# Fitting a nanobody to a helical face of sigma-70

The nanobody covered a helical surface of RNA polymerase subunit sigma-70 from Eubacteriales, where hydrophobic side chains lay among acidic, basic and polar ones. All structures and binding outcomes here were computed, and none was measured.

Target sequence: MEELILMAQAGDEDAFTKMILYIKDDLYKIAKTRIANETDIEDAIQETMIETYKSIKRLNDPNKFKKWVIKILINKCNRIYRRKYKTDISIDGYNVETLKSNNIIDVENKLNFYDIIKNLNYEERLIIILYYMEDYSVKEIKSILKMNENTINTHLYRARQKLKKNYGGNEYE

Starting nanobody: QVQLQESGGGLVQPGGSLRLSCAASGTDDDLISMGWYRQAPGKERELVASIFFPLYTDYAESVEGRFTISRDNVKNTLYLQMNSLKPEDTAMYYCRDYDSNSWGQGTQVTVSS

Computed backbone of the complex, before any changes:
Amino acid sequence: MEELILMAQAGDEDAFTKMILYIKDDLYKIAKTRIANETDIEDAIQETMIETYKSIKRLNDPNKFKKWVIKILINKCNRIYRRKYKTDISIDGYNVETLKSNNIIDVENKLNFYDIIKNLNYEERLIIILYYMEDYSVKEIKSILKMNENTINTHLYRARQKLKKNYGGNEYE
Amino acid sequence: QVQLQESGGGLVQPGGSLRLSCAASGTDDDLISMGWYRQAPGKERELVASIFFPLYTDYAESVEGRFTISRDNVKNTLYLQMNSLKPEDTAMYYCRDYDSNSWGQGTQVTVSS
Repeated sequence: MEELILMAQAGDEDAFTKMILYIKDDLYKIAKTRIANETDIEDAIQETMIETYKSIKRLNDPNKFKKWVIKILINKCNRIYRRKYKTDISIDGYNVETLKSNNIIDVENKLNFYDIIKNLNYEERLIIILYYMEDYSVKEIKSILKMNENTINTHLYRARQKLKKNYGGNEYE
Repeated sequence: QVQLQESGGGLVQPGGSLRLSCAASGTDDDLISMGWYRQAPGKERELVASIFFPLYTDYAESVEGRFTISRDNVKNTLYLQMNSLKPEDTAMYYCRDYDSNSWGQGTQVTVSS
């Protein structure tokens, strides 16, 4: 990964695209938590790839590439969401089918993941995915969502209690 | 200023094939991020396929396996190969450059028996 990032910073287009392809599934999963319409999801991903390509030389720490790209994606998704979906009622028809999260999860964590998603609002779903799937710190999540750390910690605490209760794994407390 | 011109549309029977072309002009740079969209009467414009450089492609679920997006950088031309066409593929097809947010005028594809 680090060698590909150095090549991309030197202008290698194939190296850049390989890095994006490596994280493509994670980008798509995150976009789906923000946007229901598949056309808007791809628009957000394309805009993200363009900004990342133009800005790749500003990346100081290669190990932060994925989190850096995800931050750009979240910003693009938020802009689309504010423009298109926050006009209230238009969300109902499209979000229902996407929000049910059909066929998105393996069998091993199915019940706990469903419970977390079912009980969470729009912003909280992103918090859970960033923290548990993408290994973000609370400070990083605060910077992205502009949300109080106490609120983030409360959502994480509640989700953690559900995981402990459902799997009996109380040693990671 | 980027200018896009689509061609290759037409009338075809179900199961047939068409190849759409989008010629780009008005720029010396290669266009790195492009897509094909379509709009049927009374519906919103929707993504069909997109490409970022030669390695990244994405397809709408309804066309995956039947359509192939590709690009010829020498000719500065974007293509959409459409196979196994269905009546629901009937629409005006548009080419887009994402960086400049430029659109072509569209080319009509009609699939009817």

Numbering ran sequentially along each chain, without an antibody scheme. The binder's CDR2 loop covered target Phe16, Met49 and Ile50, while CDR1 met Gln46, Ile50 and Tyr53. In CDR3, Arg96 and Asp99 formed salt bridges with target Asp43 and Lys54. Each candidate changed one binder residue and was compared with the reference, the best design up to that point.

## 1. Phe53 to Leu

Binder Phe53, in CDR2, rested against target Glu13 and Tyr53. With Leu, predicted binding was far worse than in the reference. No reliable complex emerged, but the aromatic ring may have supplied packing that a smaller, branched side chain could not.

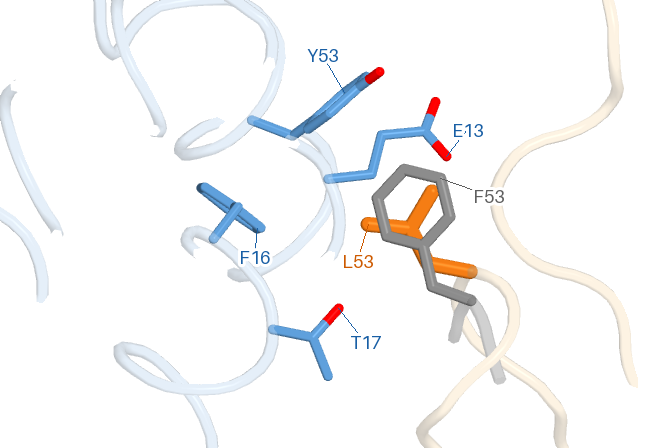
Phe53 to Leu, with the old side chain in gray, the new one in orange, and target Glu13, Phe16, Thr17 and Tyr53 in blue. Here and below, any dashes link polar atoms that lie close in one sampled model; the text goes by what most predictions agree on, which may be fewer bonds.

## 2. Tyr56 to Ile

Tyr56, in CDR2, touched target Lys24, Glu42 and Met49 and hydrogen-bonded to Glu42. The change to Ile seemed to leave predicted affinity much lower. The binder could not be placed with confidence; losing tyrosine's reach and hydroxyl was a plausible cause.

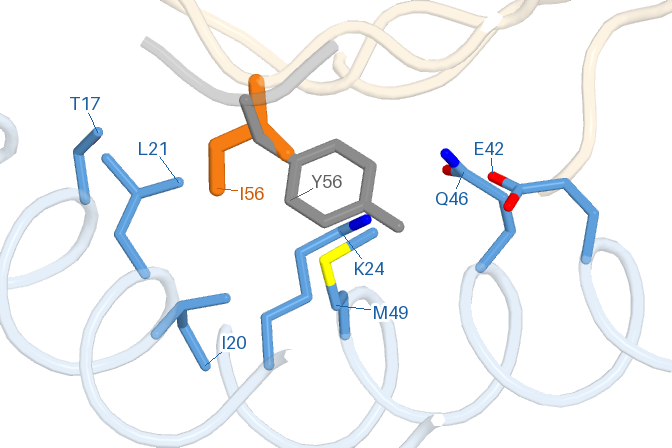
Tyr56 to Ile, near target Lys24, Glu42 and Met49.

## 3. Tyr98 to Asn

In CDR3, Tyr98 lay against target Asp43 and Gln46. The Asn candidate's modelled engagement with the target faded sharply. Its placement was uncertain, though a short amide probably could not cover the same surface as the ring.

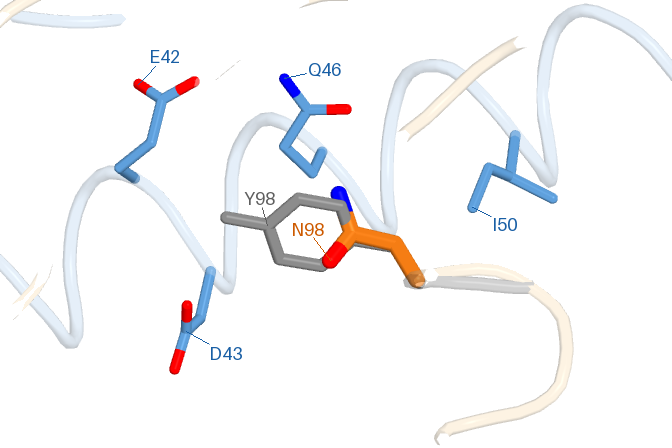
Tyr98 to Asn, laid onto the reference pose beside target Asp43 and Gln46.

## 4. Ser33 to Trp

Ser33, in CDR1, hydrogen-bonded to target Gln46 and touched Ile50. With Trp, the prediction was greatly weakened binding relative to the reference. No dependable arrangement was found, perhaps because the bulky indole had no room against the helix.

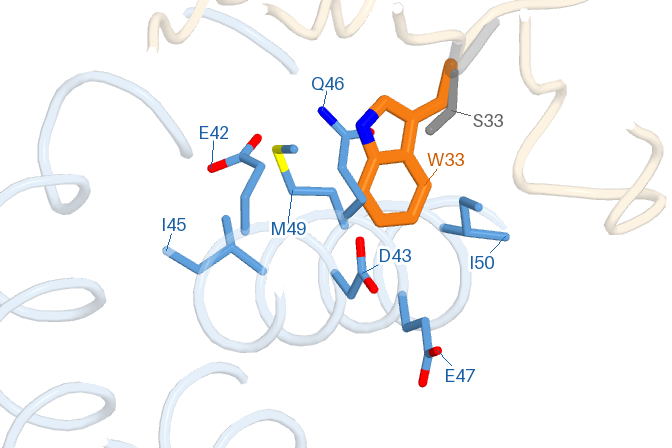
Ser33 to Trp, overlaid on the reference pose near target Gln46 and Ile50.

## 5. Tyr98 to Met

Flexible, nonpolar Met replaced the CDR3 ring that met target Asp43 and Gln46. This left the binder predicted to bind far less tightly. The complex was poorly defined, and the result suggested that hydrophobic length was no substitute for tyrosine.

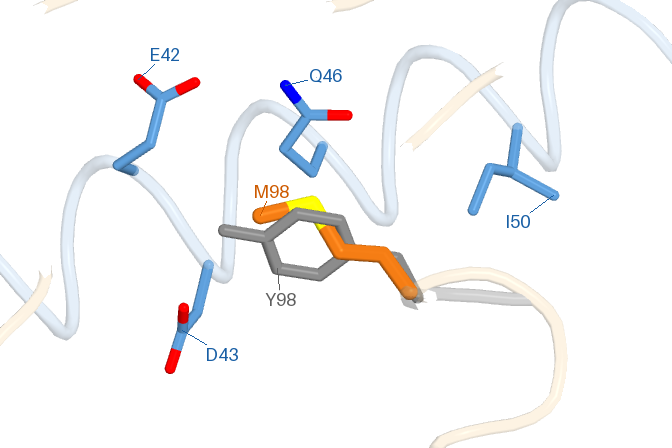
Tyr98 to Met, superimposed on the reference pose with target Asp43 and Gln46.

## 6. Tyr98 to His

His kept an aromatic ring where Tyr98 had contacted target Asp43 and Gln46. In this candidate, the binder's computed hold was much weaker. No trustworthy contacts could be read, but the smaller, more polar imidazole apparently could not stand in for the phenol.

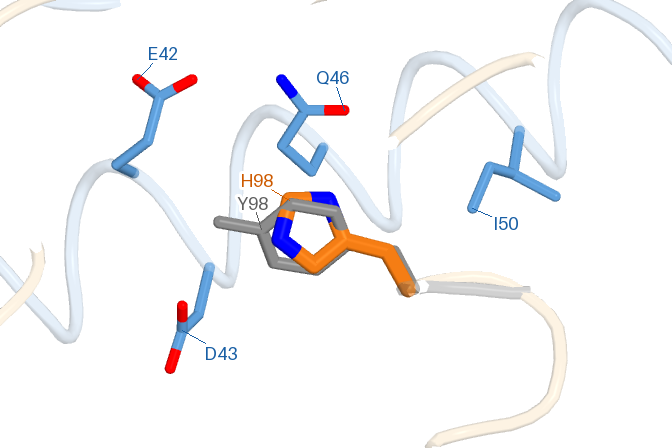
Tyr98 to His, placed on the reference pose by target Asp43 and Gln46.

## 7. Pro54 to Asn

Pro54, in CDR2, had no persistent contact with the target. With Asn, predicted binding was worse than in the reference. The binding geometry was uncertain, and contacts did not explain the loss.

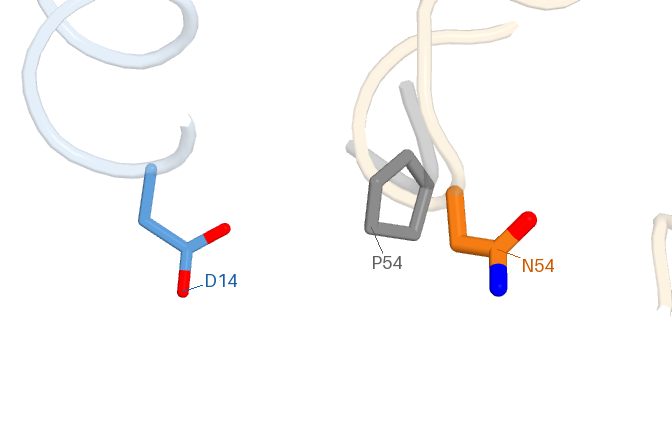
Pro54 to Asn, laid onto the reference pose near target Asp14.

## 8. Tyr98 to Leu

Leu put a branched hydrocarbon where Tyr98 had leaned on target Asp43 and Gln46. It appeared to leave modelled affinity far lower. Again no convincing complex formed. Together with Asn, Met and His, this pointed to a need for tyrosine's broad ring, its hydroxyl, or both.

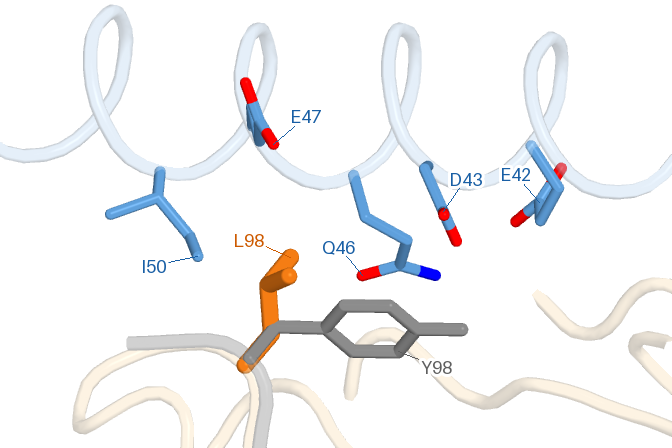
Tyr98 to Leu, overlaid on the reference pose with target Asp43, Gln46 and Glu47.

## 9. Tyr56 to Arg

Arg brought a positive charge to the CDR2 site where Tyr56 met target Lys24, Glu42 and Met49. The candidate's predicted engagement fell steeply, and its position was unresolved. Any attraction to Glu42 presumably failed to repay the lost ring and hydroxyl, which Ile had also lacked.

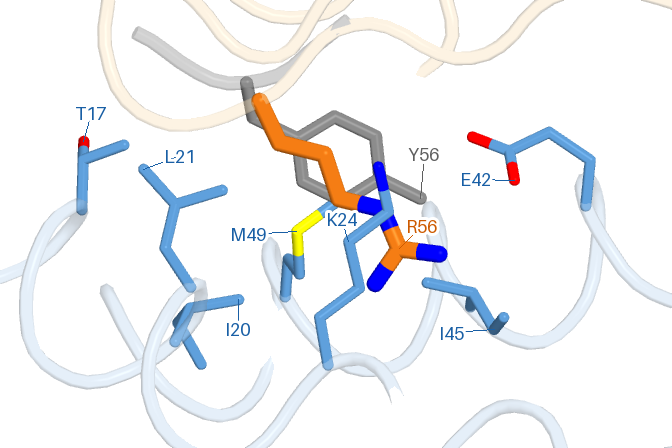
Tyr56 to Arg, superimposed on the reference pose among target Lys24, Glu42 and Met49.

## 10. Ser50 to Tyr

Binder Ser50, in CDR2, sat against target Glu42 and hydrogen-bonded to both it and Gln46. With Tyr, computed binding was severely weakened relative to the reference, still the starting design. The model gave no secure placement; a large ring probably crowded a site that suited a short hydroxyl side chain.

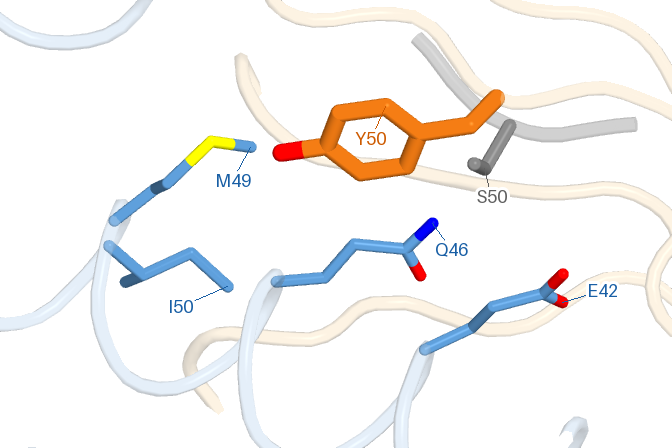
Ser50 to Tyr, beside target Glu42, Gln46 and Met49.

## 11. Ser33 to Gly

Gly removed the CDR1 side chain that hydrogen-bonded to target Gln46 and touched Ile50. The binder was predicted to bind more tightly, and this candidate became the reference.

Gly33 only grazed those residues. Binder Ser50 lost its hydrogen bond to Gln46, Tyr98 lost contact with target Asp43, and binder Asp30 came near the like-charged target Glu13. These shifts did not explain the gain, although the contrast with Trp suggested that minimal bulk helped the binder settle.

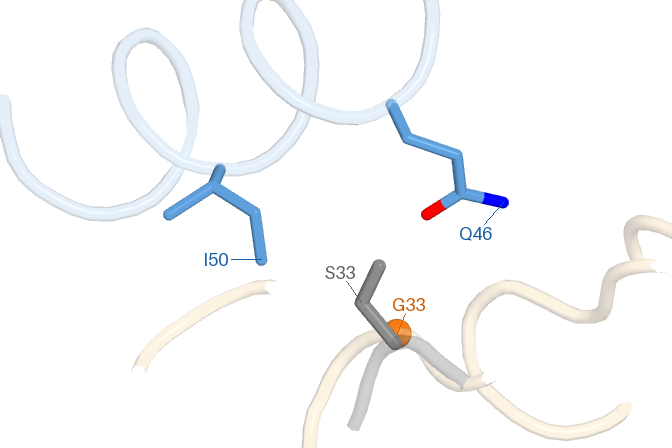
Ser33 to Gly, facing target Gln46 and Ile50.

## 12. Tyr56 to Ile, alongside Gly33

In the new reference, Tyr56 touched target Leu21, Lys24, Glu42 and Met49, keeping its hydrogen bond to Glu42. With Ile, the binder's predicted hold was weaker.

Ile56 packed against target Thr17, Ile20, Leu21, Lys24 and Met49 but missed Glu42, while binder Leu55 lost target Asp14 and Lys18. Hydrophobic packing alone seemed unable to replace a ring that also delivered a hydrogen bond.

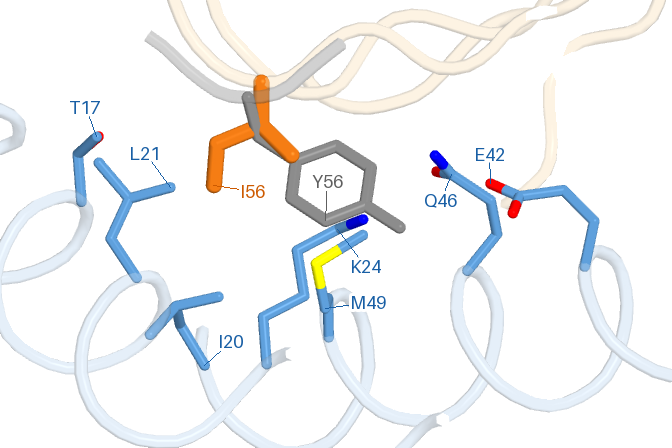
Tyr56 to Ile, among target Thr17, Ile20, Leu21, Lys24, Glu42 and Met49.

## 13. Ile32 to Leu

Ile32, in CDR1, lay against target Ile50 and Tyr53. With Leu, modelled binding was better than in the reference, and the change was carried forward.

Leu32 touched target Glu13 and Tyr53, and CDR2 contacts shifted. Binder Phe52 gained target Tyr53, and Pro54 gained Glu13 and Asp14; binder Phe53 lost Glu13 and Tyr53, and Leu55 lost Asp14. Moving the side-chain branch one carbon outward may have let both loops fit better.

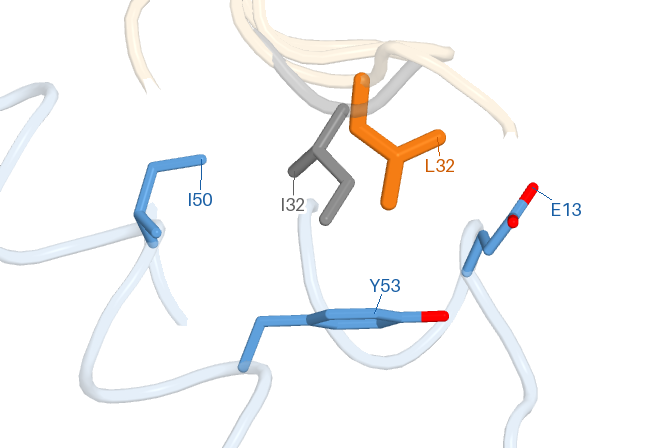
Ile32 to Leu, near target Glu13, Ile50 and Tyr53.

## 14. Asp30 to Trp

Asp30, in CDR1, held its negative charge close to target Glu13. The change to Trp seemed to leave expected affinity much lower. No reliable pose was obtained. Any benefit from removing the repulsion was probably outweighed by placing a bulky, largely nonpolar ring at a charged site.

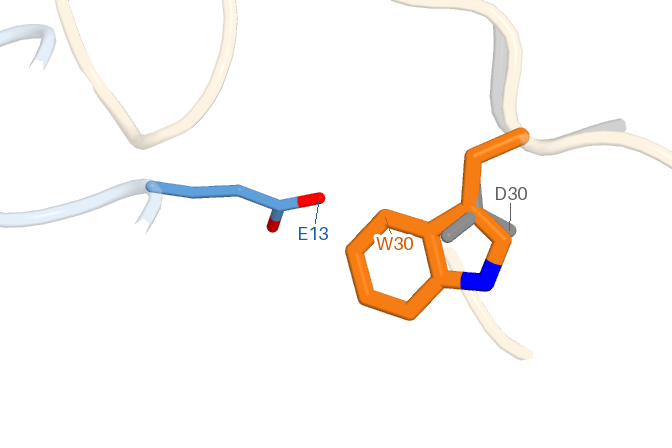
Asp30 to Trp, laid onto the reference pose beside target Glu13.

## 15. Asp30 to Lys

Lys reversed the charge that Asp30 had presented to target Glu13. The candidate's predicted engagement intensified, and it became the reference. Lys30 formed a salt bridge with Glu13, while binder Leu55 lost contact with target Thr17. Turning repulsion into attraction, which Trp could not do, was the likely reason.

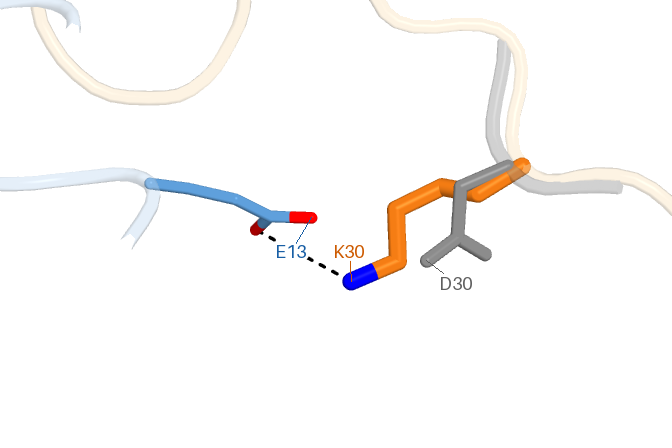
Asp30 to Lys, next to target Glu13.

## 16. Asp58 to Glu

Asp58, in CDR2, formed a salt bridge with target Lys24 while touching the like-charged Glu42. With Glu, computed binding was essentially unchanged, so the reference kept Asp. Glu58 made the same contacts, and binder Leu55 regained target Thr17. The extra methylene apparently did little to the balance of attraction and repulsion.

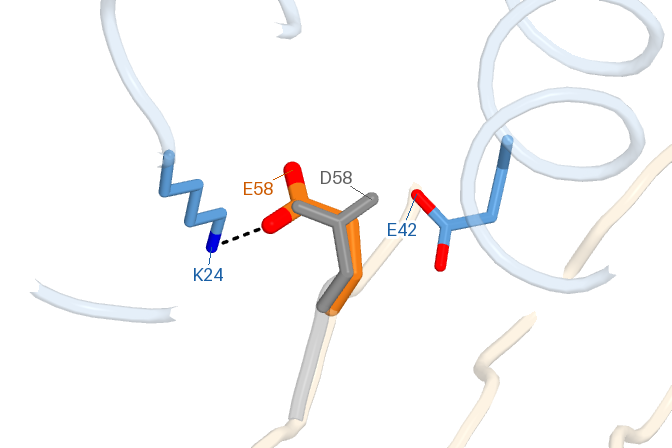
Asp58 to Glu, with target Lys24 and Glu42.

## 17. Pro54 to Ser

By now, Pro54 in CDR2 rested on target Glu13, Asp14 and Thr17. Ser left the binder predicted to bind about as tightly, and Pro was retained.

Ser54 made no lasting contact, and binder Phe52 lost target Tyr53. However, binder Lys30 and Phe53 gained packing against target Glu13, as did Leu32 against Ile50, which may have compensated.

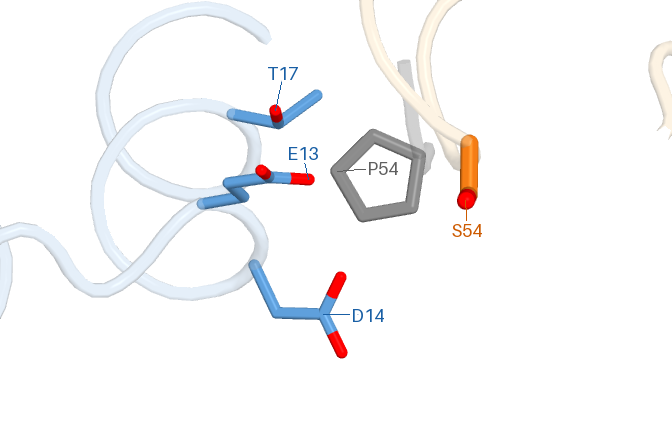
Pro54 to Ser, near target Glu13, Asp14 and Thr17.

## What the target wanted from a binder

The best design combined Ser33 to Gly, Ile32 to Leu and Asp30 to Lys. It had a confidently modelled interface and far better predicted binding than the start.

Final nanobody: QVQLQESGGGLVQPGGSLRLSCAASGTDDKLLGMGWYRQAPGKERELVASIFFPLYTDYAESVEGRFTISRDNVKNTLYLQMNSLKPEDTAMYYCRDYDSNSWGQGTQVTVSS

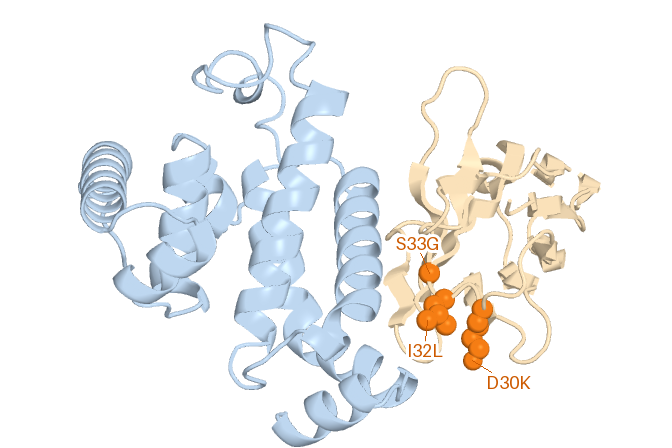
The whole final complex, with the target in pale blue, the binder in pale orange and the side chains that differ from the start as orange spheres.

The predictions favored an aromatic center. Binder Phe52 covered target Phe16, Met49, Ile50 and Tyr53; Tyr56 combined hydrophobic packing with a hydrogen bond to target Glu42; and Tyr98 lay on target Gln46. Every replacement tried for Tyr56 or Tyr98 lowered predicted binding. Binder Phe53 mattered in the starting design, although it had no steady contact in the final one.

Complementary charges surrounded that center: binder Lys30, Asp58, Arg96 and Asp99 paired with target Glu13, Lys24, Asp43 and Lys54, respectively. Framework Tyr37 and Leu47 added packing and hydrogen bonds around target Thr39 and Asp43. Binder positions 37, 47, 52, 96 and 99 were never varied, so their importance rested on modelled contacts alone.

Where alternatives were compared, the predictions favored a positive side chain at binder position 30, Leu at 32, Gly at 33 and small, polar Ser at 50. They tolerated either acid at 58 and Ser for Pro at 54, though Asn there had hurt the starting design. They argued against large aromatic residues at 30, 33 and 50, and against giving up the tyrosines at 56 and 98.